The target is 3-deoxy-D-manno-octulosonate 8-phosphate phosphatase KdsC from Gemmatimonadota.

Target sequence: MEIPRATAERIRLVVLDVDGVMTDGGVYIGATGNGEAIEFKRFDVQDGLGVKMLKQAGIQVAIVSGRVSEATELRAAELGVADVFQDDGARKVMILGLLLAARKVTWSEVALLGDDLADLPALRRVGLPATVANGTAEVRNVAAWRSSTPGGRGAVREFAEALLKARGEWDELVEEYCRERGG

Starting minibinder sequence: SKMRYLTIQNGIPLRMDIDFELVDKNRVVLKAYTEKGNVYEYAIDAGADVDSLSKALLKFVEEVEKKESQ

Nothing was tested at the bench, so all structures and binding effects here are computational predictions.

The first trial combined S54A and L58Y in the binder's first helix, and predicted affinity stayed about level. S54 had hydrogen-bonded to the backbone of target M94, whereas alanine only packed there. L58 had touched target L98, and the larger tyrosine also reached A101 and A102. A loss and a gain may have cancelled, and the starting design remained the current lead.

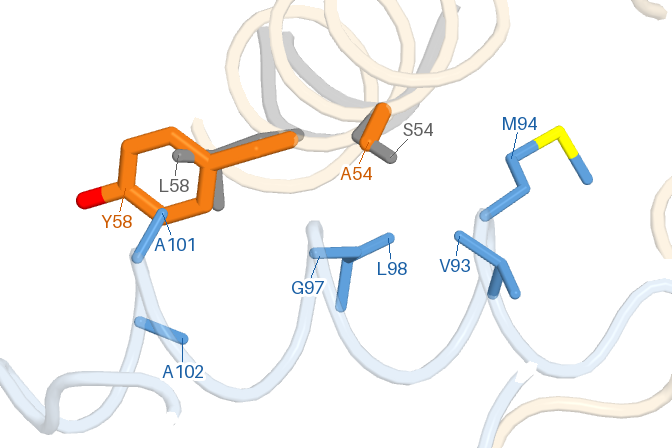
S54A and L58Y near target M94, L98, A101 and A102, with old side chains gray, new ones orange and target residues blue. Here and below, any dashes link polar atoms that lie close in one sampled model; the text goes by what most predictions agree on, which may be fewer bonds.

The second trial made V50T, L53I and S54N in the same helix. Predicted affinity fell sharply. All three original residues had contacted target M94, with V50 also resting on V93. The variant could not be placed reliably on the target, so its contacts offered no explanation.

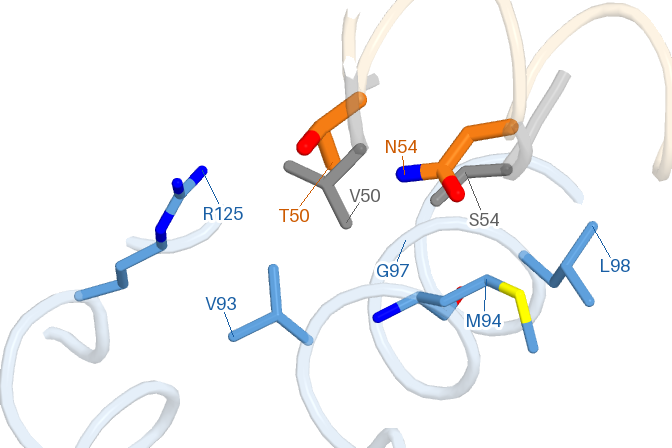
S54N and V50T near target V93, M94 and G97.

With S54A alone, in the third trial, predicted affinity fell. Alanine lay against target M94 and G97 but lacked the hydroxyl for the hydrogen bond, and binder V50 slipped off M94. This suggested that L58Y had offset a real cost in the first trial.

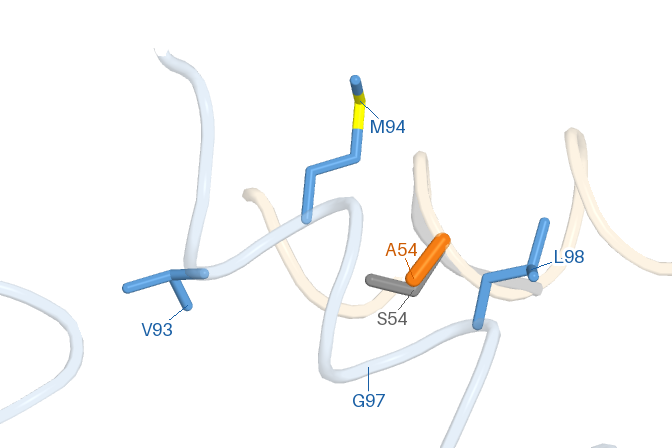
S54A beside target M94 and G97.

The fourth trial introduced R4E, L6V and F20L, and predicted affinity dropped steeply. R4, on the binder's first strand, had formed a salt bridge with target E73. Glutamate hydrogen-bonded to target Q86 but put two negative charges close together. V6 kept its backbone pairing with target V84 while losing leucine's packing on E73 and V84, and L20, on the second strand, still touched target M94. Repulsion was a plausible cause, though no substitution was isolated.

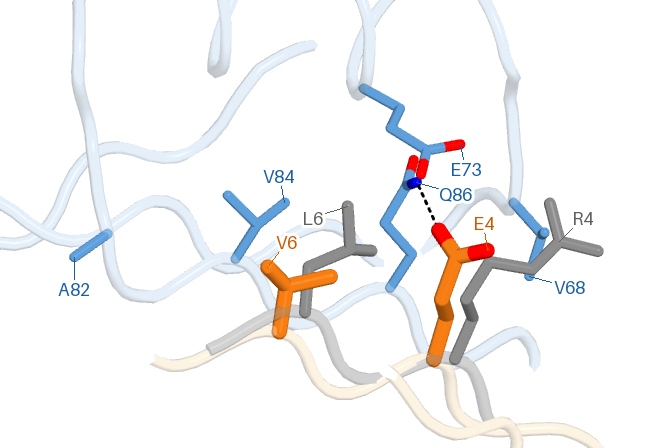
R4E and L6V near target E73, V84 and Q86.

Y5Q, the fifth trial, brought a large fall in predicted affinity. On the first strand, tyrosine had hydrogen-bonded to target D83 and packed against F85. No dependable binding pose emerged with glutamine, which can form hydrogen bonds but probably could not replace the ring's broad surface.

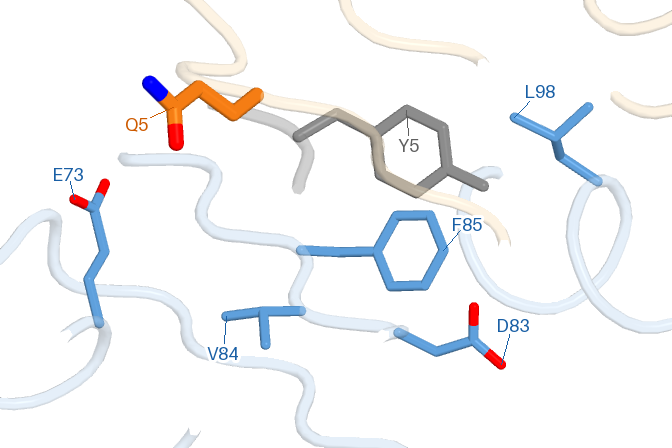
Y5Q near target D83 and F85.

The sixth trial paired L58Y with E65L. Predicted affinity rose, and this design became the current lead. Y58 again extended from target L98 to A101 and A102, small side chains that leave room for a ring. Position 65, further along the binder helix, made no lasting target contact as either residue. Elsewhere, binder M3 gained packing on target I95 and binder R15 a salt bridge with target E70. Tyrosine seemed the likelier contributor, but E65L may have helped too.

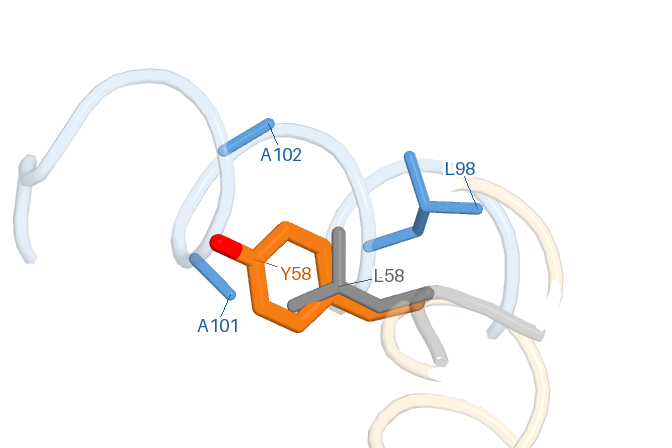
L58Y beside target L98, A101 and A102.

In the seventh trial, S54L and L57V, predicted affinity fell far below that of the current lead. L54 touched target M94 but gave up serine's hydrogen bond and its contact with G97. The shorter V57 kept target L98 and lost M94, while binder V50 left V93 and M94. Bulk at 54 and reduced reach at 57 may both have loosened the helix.

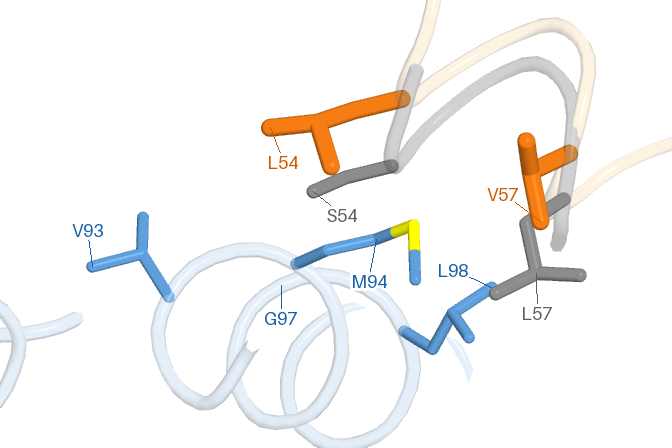
S54L and L57V near target M94, G97 and L98.

The eighth trial tested Y5E with S54I, and predicted affinity fell heavily. Without a trustworthy pose, the new contacts were unknown. Glutamate would have removed the ring from target F85 and brought a like charge toward D83, while isoleucine could not supply serine's bond to target M94.

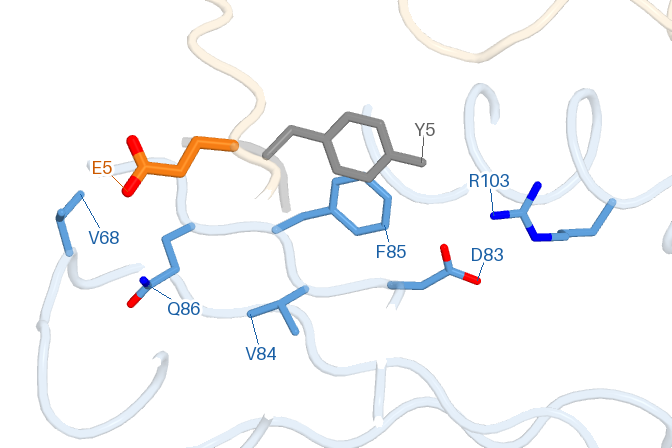
Y5E near target D83 and F85.

Predicted affinity rose with L6N in the ninth trial, making this the current lead. Asparagine preserved the strand's backbone bond to target V84 and its packing on E73, but lost side-chain packing on V84. A compact polar residue might suit the neighborhood of a glutamate, although the contacts did not account for the gain.

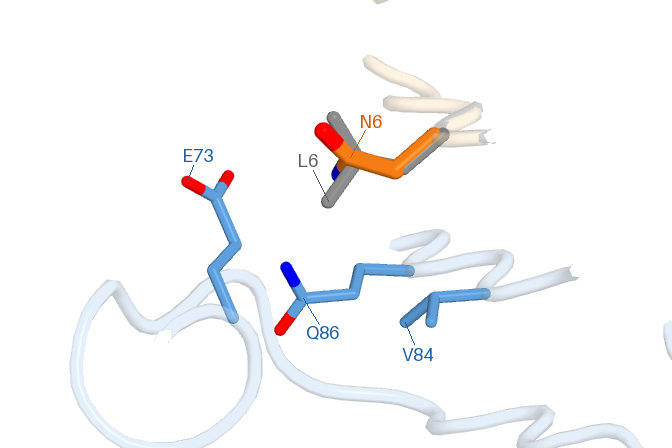
L6N near target E73 and V84.

The tenth trial, S54Y, produced a steep drop in predicted affinity. Tyrosine touched target M94 but lost serine's hydrogen bond and contact with G97. Neighbors shifted as well: binder V50 left target V93, and binder M3 traded target I95 for M94. The ring was probably too large for a spot where the two helices approach closely.

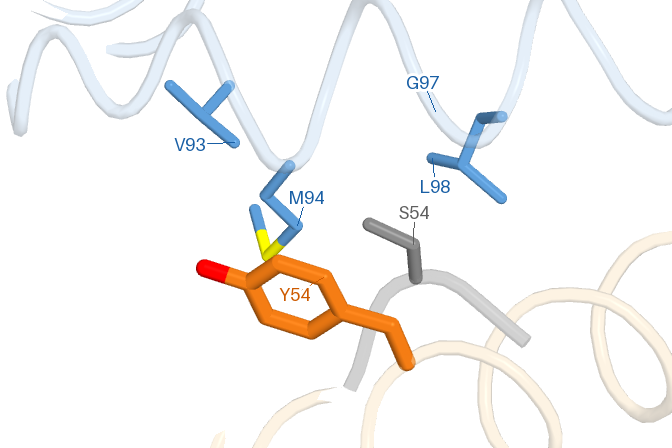
S54Y beside target M94 and G97.

N6K followed in the eleventh trial, and predicted affinity fell markedly. Like asparagine, lysine packed on target E73 and paired with the V84 backbone, yet it formed no salt bridge. Binder Y5 lost its hold on target D83 and touched L98, while binder T7 gained a hydrogen bond to target R103. The long side chain may have disturbed the strand's seating.

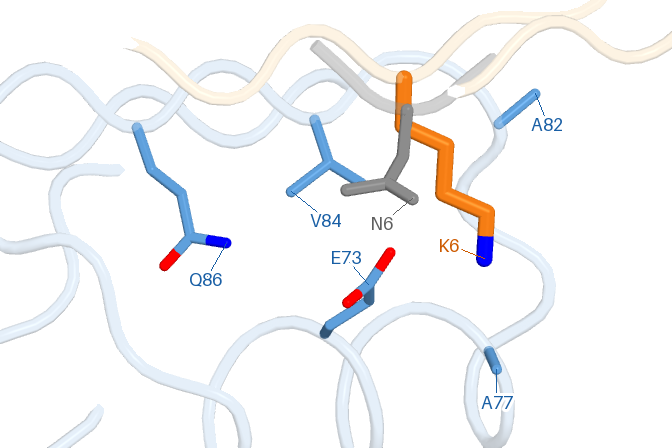
N6K near target E73 and V84.

The twelfth trial combined Y5R, F20Y and D51Y, with a large fall in predicted affinity. R5 still packed on target F85 but lost D83, despite their opposite charges. Y20 kept phenylalanine's packing on target R91 and M94 and added a hydrogen bond to D87. On the helix, Y51 replaced a salt bridge to target R125 with a hydrogen bond and packing. Binder Y58 and V61 also lifted off target L98. The cost could not be assigned to one substitution.

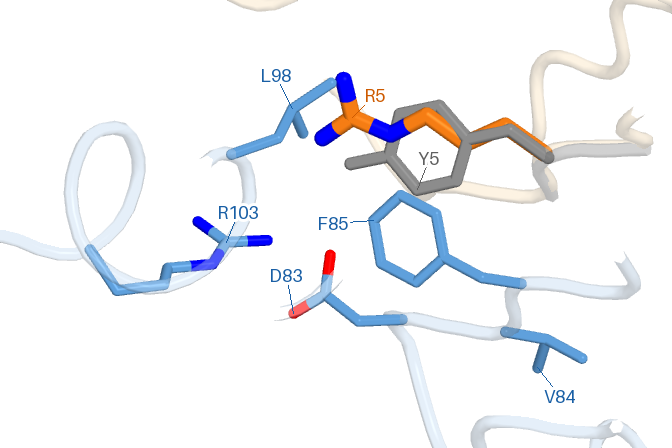
Y5R near target D83 and F85.

With R4F and F20E in the thirteenth trial, predicted affinity fell a long way. F4 packed on target V68 but forfeited the E73 salt bridge. E20 gained a salt bridge with target R91 at the expense of the ring's packing on R91 and M94. The first strand's backbone bonds also changed, with binder K2 releasing target D88 and binder I8 engaging target A82 and R103. The new contacts apparently could not compensate for those lost.

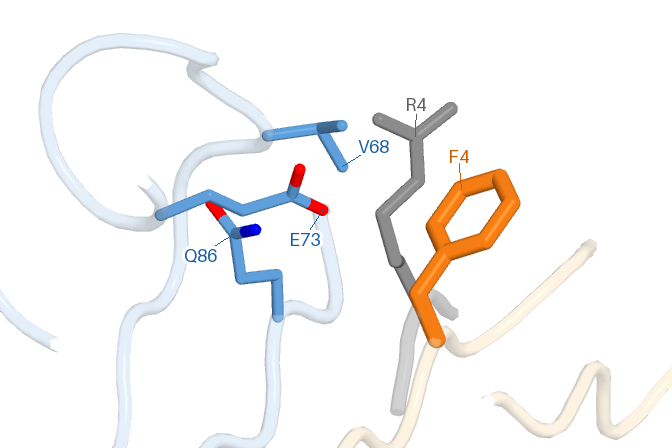
R4F near target V68, E73 and Q86.

The fourteenth trial, R15K on the second strand, left predicted affinity essentially unchanged. Lysine maintained the salt bridge with target E73, suggesting that either positive side chain could serve. The current lead kept arginine.

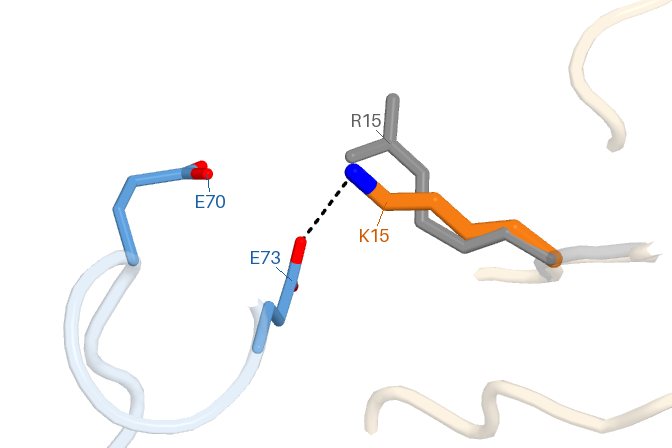
R15K near target E70 and E73.

The fifteenth trial made M3L, L14Y and L53S. Predicted affinity rose, and all three were carried forward. On the first strand, leucine packed against target F85, D87 and I95 as methionine had. Position 14, on the second strand, had no persistent target contact before or after, and S53 on the helix still touched target M94. Binder I8 gained a backbone bond with target A82, while binder N6 left target E73. Longer strand pairing may have helped, but the credit could not be divided.

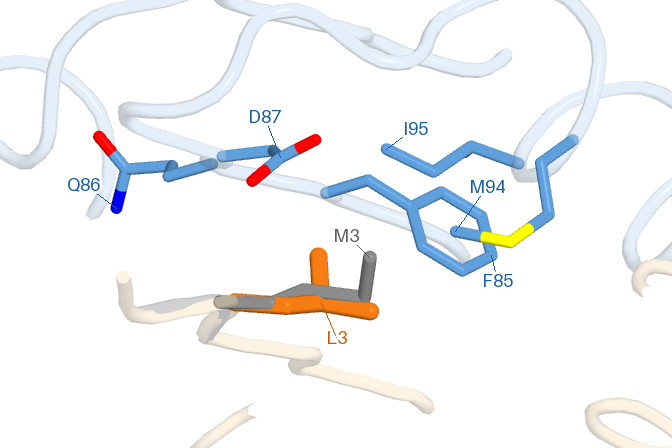
M3L near target F85, D87 and I95.

This design was the best overall, carrying M3L, L6N, L14Y, L53S, L58Y and E65L. Its interface was modelled with confidence, and its predicted affinity stood far above the start.

Final sequence: SKLRYNTIQNGIPYRMDIDFELVDKNRVVLKAYTEKGNVYEYAIDAGADVDSSSKALYKFVEEVLKKESQ

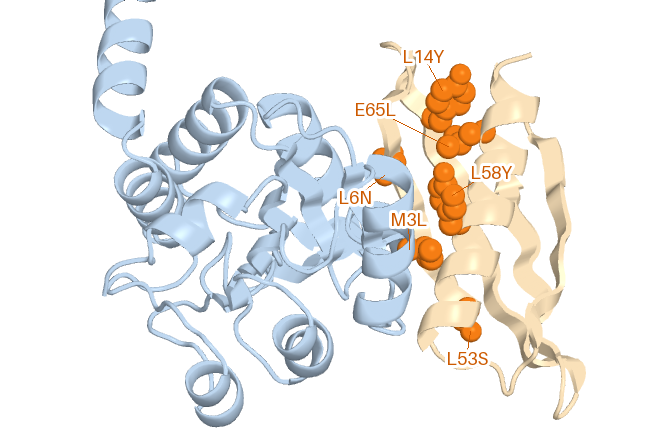
The final complex, with the target pale blue, the binder pale orange and side chains that differ from the start as orange spheres.

Overall, the predictions favored a binder strand pairing with the target backbone at A82, V84, Q86 and D88, and a binder helix covering target V93 to A102. On the strand, they favored tyrosine at 5 for target D83 and F85, a hydrophobic residue at 3, and asparagine over leucine or lysine at 6. Positive side chains at binder 4 and 15 suited target E73.

On the helix, the predictions favored serine at 54, small and able to bond to the backbone of target M94, and probably tyrosine at 58 to cover target L98, A101 and A102. The best design also retained hydrophobic packing from binder F20, V50, L57 and V61, and a salt bridge from binder D51 to target R125, though none was tested alone. The changes to avoid were bulk or a missing hydroxyl at 54, loss of the ring at 5, lysine at 6 and, less certainly, removal of the positive charge at 4.